# Working notes on a minibinder for a Sel1 repeat protein

## The starting interface

The target is a Sel1 repeat family protein from an unclassified member of the Elusimicrobiota. Sel1 repeats are short helical hairpins that stack side by side and often serve as surfaces for protein contacts. Structures and outcomes alike are computed here, not measured: they are likely but unverified predictions from a structural model.

Target sequence: MSDDQTRGSAEPLQGALEMLFSGKRDEEAFRHLLAIAESGNPQGQYIAGMLYALGKGIAKDMVKAAHWLARAAEQGHQDAQFELSLRRLAPSGASSN

Starting design, a minibinder of 91 residues: MNRKEKVMKELKEDAEELLEARKKILEKLEKNPDDELLKRLLEAFDKFFYFYEKFSSEGFSGDSSSAFGQAATDLIIVEEKLERYEEVIKQ

The two are predicted to dock like this:
Amino acid sequence: MSDDQTRGSAEPLQGALEMLFSGKRDEEAFRHLLAIAESGNPQGQYIAGMLYALGKGIAKDMVKAAHWLARAAEQGHQDAQFELSLRRLAPSGASSN
Amino acid sequence: MNRKEKVMKELKEDAEELLEARKKILEKLEKNPDDELLKRLLEAFDKFFYFYEKFSSEGFSGDSSSAFGQAATDLIIVEEKLERYEEVIKQ
Repeated sequence: MSDDQTRGSAEPLQGALEMLFSGKRDEEAFRHLLAIAESGNPQGQYIAGMLYALGKGIAKDMVKAAHWLARAAEQGHQDAQFELSLRRLAPSGASSN
Repeated sequence: MNRKEKVMKELKEDAEELLEARKKILEKLEKNPDDELLKRLLEAFDKFFYFYEKFSSEGFSGDSSSAFGQAATDLIIVEEKLERYEEVIKQ
């Protein structure tokens, strides 16, 4: 499981979030968050997806947002699952499939 | 001045900007109390402020580090939902 890094699994995410909200370069903070998402951390994947959707620290990219949200949702991340359902139920595109 | 105080100052400025946005959301919700997007947006605001107040009162002592992590996450969500809501009402 992820017990090998239990001490640090929340700590790197916490540090990246602190960097993002310290008034420093958002782009550097995003790169750290993206590395956490690539390592498989579902909370990191969720946050990376939302940052792509917002365009904070990285250029807005809805395709990549959906990608990362889906990765987190596949791991059982409930907020990511909810965000994906909201996007499919949006008033102007609810049944676009 | 230490790093803790600097982080607190920056987060306080963000929280103050969100108070103005929350006020506008409450006004819109009074006119449209069944609007699901507004309800979810207000929920995200309330979650953010709950953890922000907890972190602000306790600082970095104890287990308040997780309160900051949750508040920071909720801030990202609030900002995205605000932007999405504004796009919807323009259509």

The starting design lays its third helix across the target. Phe68, Ala72, Leu75, Ile76 and Ile77 on the binder cover a greasy strip made by the target's Leu17, Phe21, Tyr46, Met50 and Leu51. Further along the same helix the contacts turn charged: Glu80 pairs with the target's Arg87, Lys81 with Glu83, and Glu87 with Lys60. Binder helix 2 adds Arg40, which lies against the target's Phe82. One oddity is Arg84, which sits near the target's Arg87, a like charge.

## Along helix 3 and the helix 2 edge

The first variant combines Phe68 to Glu, Ile77 to Met and Glu87 to Lys. In the parent, Phe68 covers the target's Gln14, Leu17 and Glu18, Ile77 rests on Tyr46 and Met50, and Glu87 forms a salt bridge with Lys60. The triple mutation appears strongly detrimental to predicted binding, and the parent stays. The model no longer places the binder with confidence. Glu68 would put a negative charge beside the target's Glu18, and Lys87 a positive one beside Lys60, so repulsion is a plausible cause, though the three changes cannot be separated.

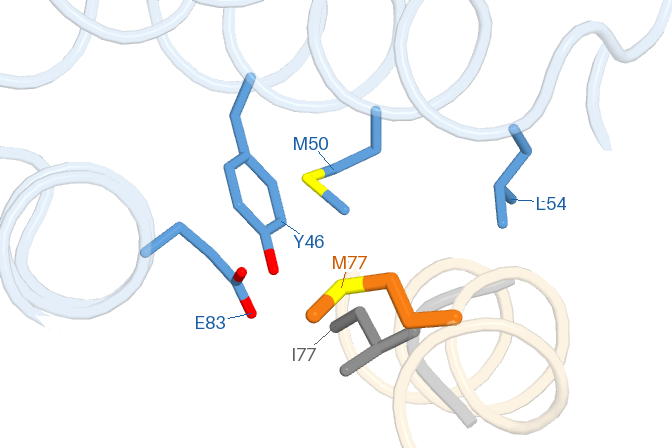
Ile77 to Met, with the old side chain in gray, the new one in orange and the target's Tyr46, Met50, Leu54 and Glu83 in blue. Throughout, dashed lines are the polar contacts of just the one model drawn; the text goes by what most predictions agree on, which may be fewer bonds.

The next variant carries Arg40 to Lys and Glu83 to Arg. Arg40 packs against the target's Phe82, while Glu83 only grazes Leu54 and Lys60. Once both mutations are made, the predicted interaction with the target is severely undermined, and the parent is kept. No reliable placement remains to inspect. Arg83 would bring a positive charge towards the target's Lys60, which may contribute; the share of Lys40 is unknown.

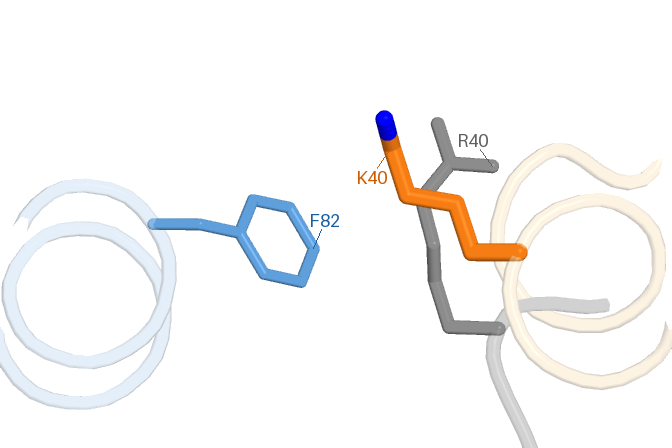
Arg40 to Lys beside the target's Phe82.

Ser65 to Arg is a single mutation at the start of helix 3, where the serine has no lasting contact with the target. The Ser65 to Arg variant, set against the parent, is predicted to be a much weaker binder of the target, so serine remains. The binding pose becomes uncertain. The parent's contacts do not explain so large an effect; the arginine's added bulk and charge are one possibility.

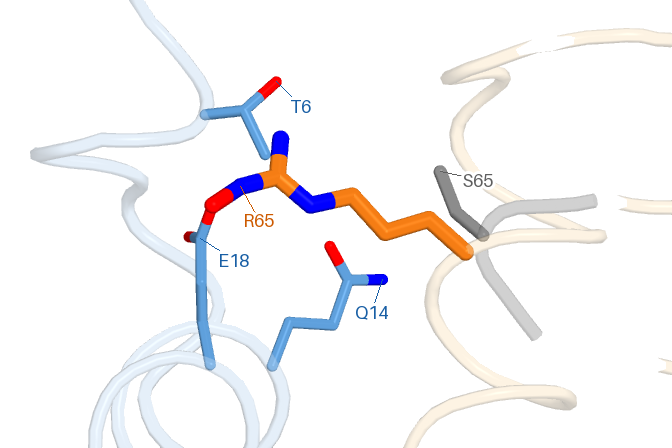
Ser65 to Arg near the target's Thr6, Gln14 and Glu18.

Another triple variant joins Gly69 to Lys, Leu75 to Ser and Glu79 to Met. Gly69 just reaches the target's Leu17, Leu75 packs on Phe21, and Glu79 lies along Leu54. Carrying these mutations, the binder is, in relation to the parent, greatly impaired in predicted binding, and none is carried forward. Its position on the target can no longer be trusted. Serine is too small and polar to replace leucine's greasy contact with Phe21, which probably hurts, but the variant does not isolate it.

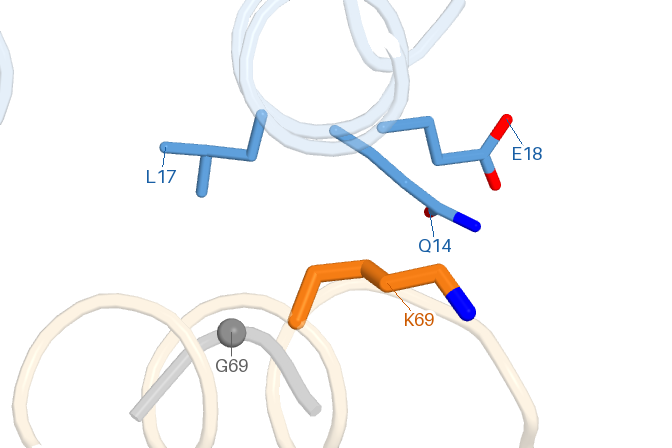
Gly69 to Lys near the target's Gln14, Leu17 and Glu18.

## The charged end and the greasy strip

Ser65 to Asp, Glu83 to Pro and Glu87 to Gln come together next. Ser65 has no steady partner, Glu83 skims the target's Leu54 and Lys60, and Glu87 holds Lys60 through a salt bridge. With all three, the binder's predicted hold on the target loosens drastically, and the parent stands. The model offers no dependable arrangement. Proline inside a helix tends to disrupt it, a likely problem here, though the other two changes may also contribute.

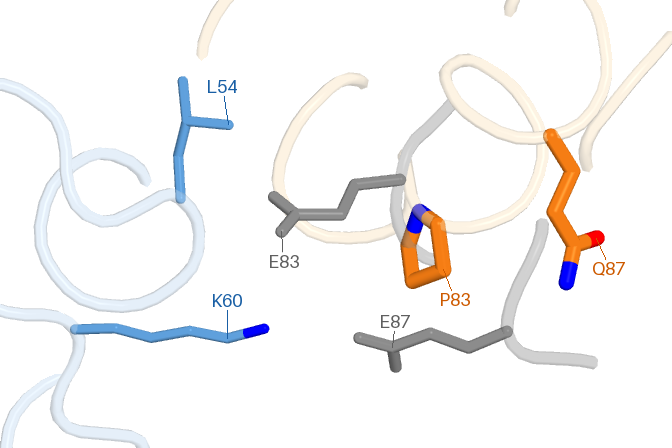
Glu83 to Pro and Glu87 to Gln, laid onto the earlier design's pose, with the target's Leu54 and Lys60.

Lys81 to His is a single mutation at the residue whose positive charge pairs with the target's Glu83. In terms of predicted binding, Lys81 to His is a large step backward from the parent, and lysine is retained. Confidence in the pose is lost. Histidine is shorter and often uncharged, so it may be a poorer partner for Glu83 in this setting.

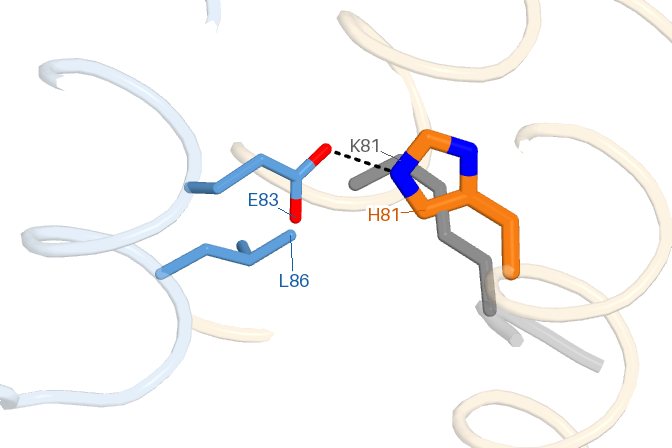
Lys81 to His near the target's Glu83 and Leu86.

Arg84 to Asp changes one of two like-charged neighbors, Arg84 on the binder and Arg87 on the target. Arg84 to Asp appears highly detrimental to predicted binding, and the arginine stays. No trustworthy pose results. Charge alone would suggest the opposite, since aspartate should suit Arg87 better, so the contacts leave this result unexplained.

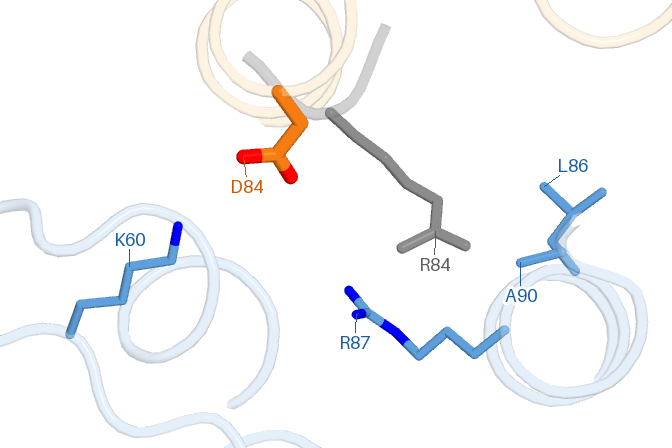
Arg84 to Asp, laid onto the earlier design's pose, with the target's Lys60, Leu86, Arg87 and Ala90.

Phe68 to Tyr, Ala72 to Met and Ile77 to Arg all fall on the greasy strip. Phe68 covers the target's Gln14, Leu17 and Glu18, Ala72 fits against Leu17 and Phe21, and Ile77 meets Tyr46 and Met50. Once this trio is in place, the predicted interaction is badly undermined, and the parent is unchanged. The complex is not modelled with confidence. A charged arginine in place of isoleucine against Met50 is the most obvious liability, though the other two changes may share the blame.

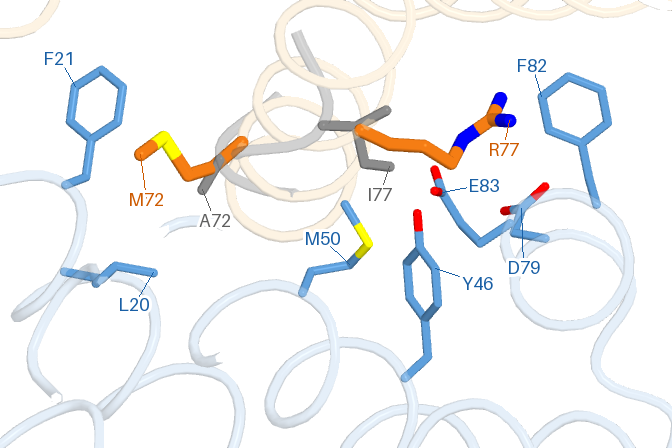
Ile77 to Arg and Ala72 to Met near the target's Leu20, Phe21, Tyr46, Met50, Asp79, Phe82 and Glu83.

## Helix 2 and the middle of helix 3

The next variant brings Lys81 to His back, now with Leu29 to Tyr and Glu36 to Leu. Leu29 and Glu36 have no steady contact with the target, while Lys81 bridges to Glu83. The triple variant, set against the parent, is predicted to be a stronger binder of the target, and all three mutations are carried forward. Leu36 now packs on the target's Leu86, a greasy contact that may help; His81 hydrogen-bonds to Glu83, and Tyr29 touches nothing on the target. The histidine failed alone, so its effect seems to depend on its companions.

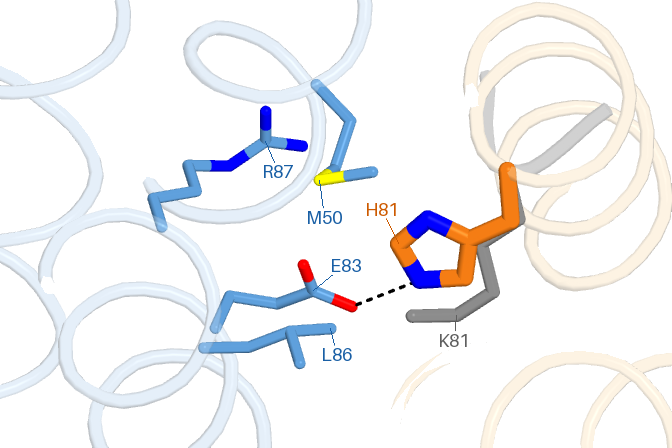
Lys81 to His near the target's Met50, Glu83, Leu86 and Arg87.

Gly69 to Ile revisits a position where glycine merely brushes the target's Leu17. Carrying Gly69 to Ile, the binder is, in relation to the parent, improved in predicted binding, and isoleucine joins the parent. Ile69 packs on Leu13, Gln14 and Leu17, and its larger greasy side chain probably accounts for the added contact. Elsewhere, Ser65 gains a hydrogen bond to the target's Gln14, Thr73 gains one to Gln43, and Ile77 settles on Met50.

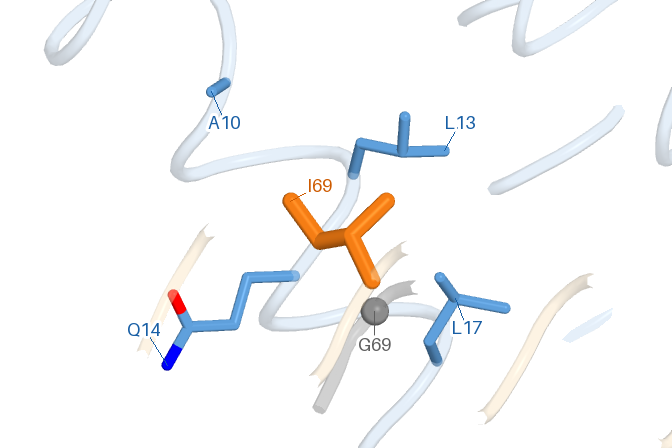
Gly69 to Ile near the target's Ala10, Leu13, Gln14 and Leu17.

## Glu80, Arg84 and the helix 1 edge

Glu80 to Leu is paired with Arg84 to Asp. Glu80 packs on the target's Met50, Ala53 and Leu54 and forms a salt bridge with Arg87, the residue that Arg84 sits near. With both mutations, the predicted hold on the target loosens, and neither is kept. Leu80 retains the greasy contacts but cannot pair with Arg87, a plausible cost. Asp84 finds a new salt bridge with the target's Arg88, yet the bridge from the binder's Glu87 to Lys60 disappears.

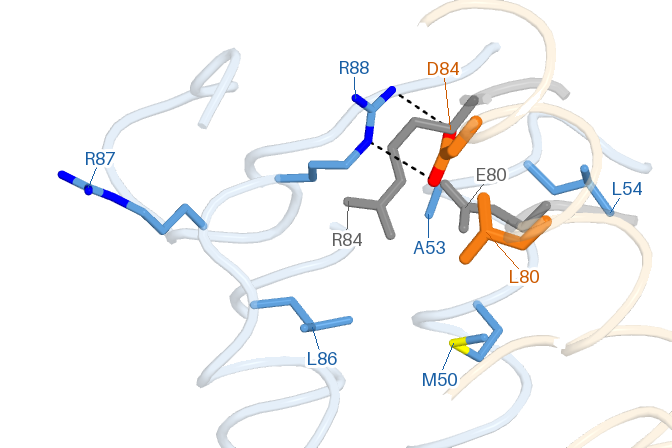
Glu80 to Leu and Arg84 to Asp near the target's Met50, Ala53, Leu54, Leu86, Arg87 and Arg88.

Glu10 to Met, Glu43 to Arg and Arg84 to Asp are combined next. Glu10, on helix 1, packs on the target's Phe21; Glu43, on helix 2, has no steady contact; Arg84 remains near Arg87. In terms of predicted binding, this trio is a large step backward from the parent, and it is dropped. The pose is no longer reliable. The parent's contacts do not say which change matters most, although Arg84 to Asp has already fared badly alone.

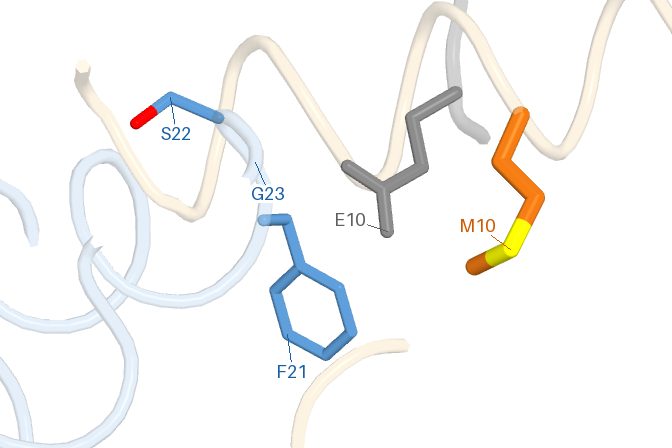
Glu10 to Met, laid onto the earlier design's pose, with the target's Phe21, Ser22 and Gly23.

Glu10 to Met returns with Glu80 to Leu and Glu83 to Lys. Glu10 rests on the target's Phe21, Glu80 combines greasy contacts with its Arg87 salt bridge, and Glu83 only grazes Leu54. The trio appears strongly detrimental to predicted binding, and the parent holds. Met10 reaches both Phe21 and Ser22, and the Lys83 side chain hydrogen-bonds to the backbone of Leu54. Against that, Leu80 loses the salt bridge and Ile76 its contact with Met50, which may outweigh the local gains.

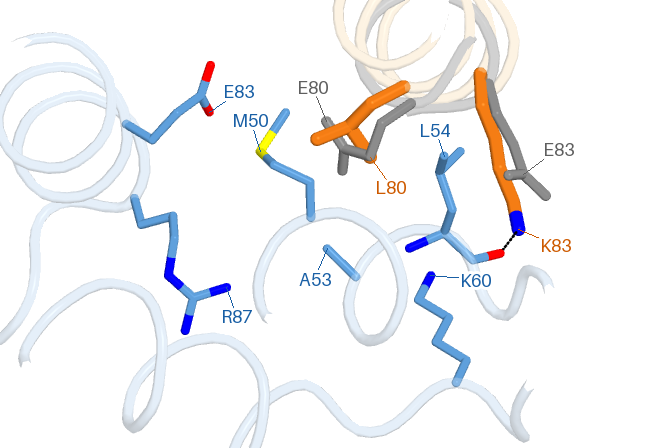
Glu80 to Leu and Glu83 to Lys near the target's Met50, Ala53, Leu54, Lys60, Glu83 and Arg87.

## Outer positions and the middle of helix 3 again

Lys24 to Glu and Glu43 to Arg swap charges on helices 1 and 2, at residues with no steady target contact. Once the pair is made, the predicted interaction with the target is strengthened, and both mutations are carried forward. Arg43 now lightly touches the target's Phe82, Glu24 touches nothing, and Ile76 gives up a contact with Leu20. These contacts do not account for the gain, and the two effects cannot be told apart.

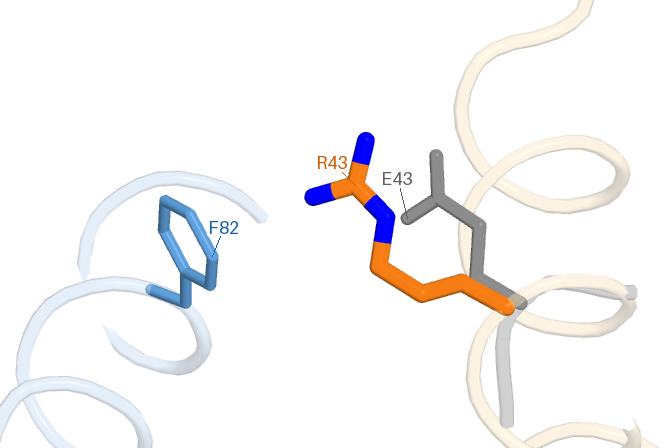
Glu43 to Arg near the target's Phe82.

Leu41 to Thr is another helix 2 mutation at a residue without steady target contact. The Leu41 to Thr variant, set against the parent, is predicted to be an equivalent binder of the target, and leucine is kept. Thr41 also stays clear of the target. Contacts from Val7 to Ser22, Arg40 to Leu86 and Ile77 to Met50 drop out, evidently without a net predicted cost.

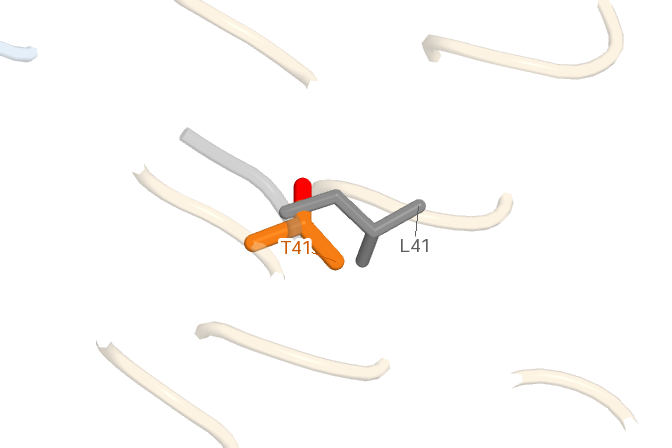
Leu41 to Thr, with no target residue close enough to be drawn.

Ile69 to Asn returns to the middle of helix 3, where Ile69 packs on the target's Leu13, Gln14 and Leu17. Carrying Ile69 to Asn, the binder is, in relation to the parent, impaired in predicted binding, and isoleucine stays. Asn69 keeps Gln14 and Leu17 but loses Leu13, as might be expected of a polar side chain on a greasy surface. Phe68 gains Phe21, but the hydrogen bonds from Ser65 to Gln14 and from Thr73 to Gln43 vanish, as does Val7's contact with Ser22.

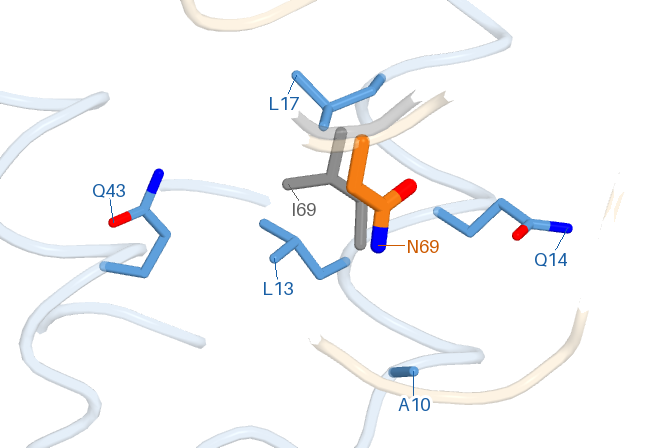
Ile69 to Asn near the target's Ala10, Leu13, Gln14, Leu17 and Gln43.

Arg84 to Asp appears alone once more, on the updated parent, where Arg84 still sits near the target's Arg87. With Arg84 to Asp, the predicted hold on the target loosens greatly, and arginine remains. Asp84 does form a salt bridge with Arg87, while Ile77 loses Met50. The new bridge makes the size of the loss harder to explain, not easier.

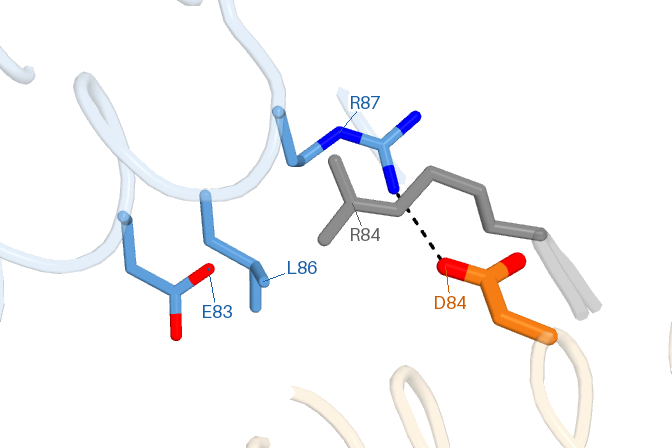
Arg84 to Asp near the target's Glu83, Leu86 and Arg87.

The overall best is therefore the parent carrying Lys24 to Glu, Leu29 to Tyr, Glu36 to Leu, Glu43 to Arg, Gly69 to Ile and Lys81 to His. It is predicted to be a far stronger binder than the starting design, with a confidently modelled interface.

Final design: MNRKEKVMKELKEDAEELLEARKEILEKYEKNPDDLLLKRLLRAFDKFFYFYEKFSSEGFSGDSSSAFIQAATDLIIVEEHLERYEEVIKQ

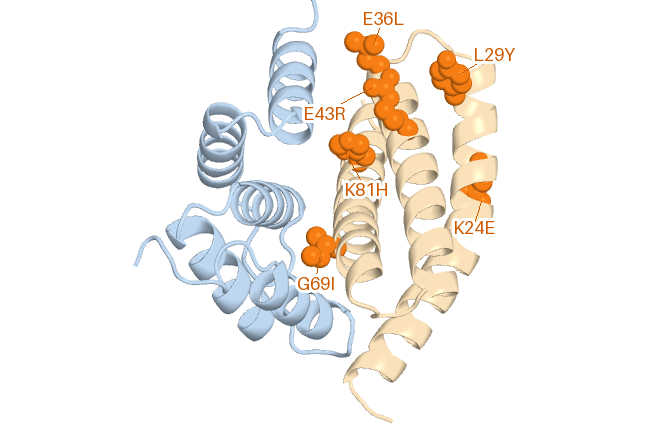
The whole final complex, with the target in pale blue, the binder in pale orange and the side chains that differ from the start as orange spheres.

## What this target wants from a binder

The predictions favor a greasy helix 3 laid along the target's Leu13, Leu17, Phe21 and Met50. Position 69 gives the clearest lesson: isoleucine beats both glycine and asparagine in single changes. Phe68, Ala72, Leu75 and Ile77 are best left as they are, since every variant altering them falls, though always in combination.

Past the strip, the predictions favor acids at positions 80 and 87, facing the target's Arg87 and Lys60; again, the evidence comes from combined changes. Arg84 should stay: aspartate loses there alone and in company, for reasons the contacts do not reveal. Position 65 favors a small, uncharged serine: arginine fails there alone, and aspartate fails in a trio. Position 81 depends on context, as histidine fails alone but belongs to an improved trio.

On helix 2, a greasy residue at 36 can reach the target's Leu86, and arginine at 43 is acceptable beside Phe82, although neither is proven alone. Position 41 tolerates threonine. Above all, the predictions favor keeping polar or charged side chains off the greasy strip, and they give no reason to assume that a new salt bridge will pay for disturbing the rest of the interface.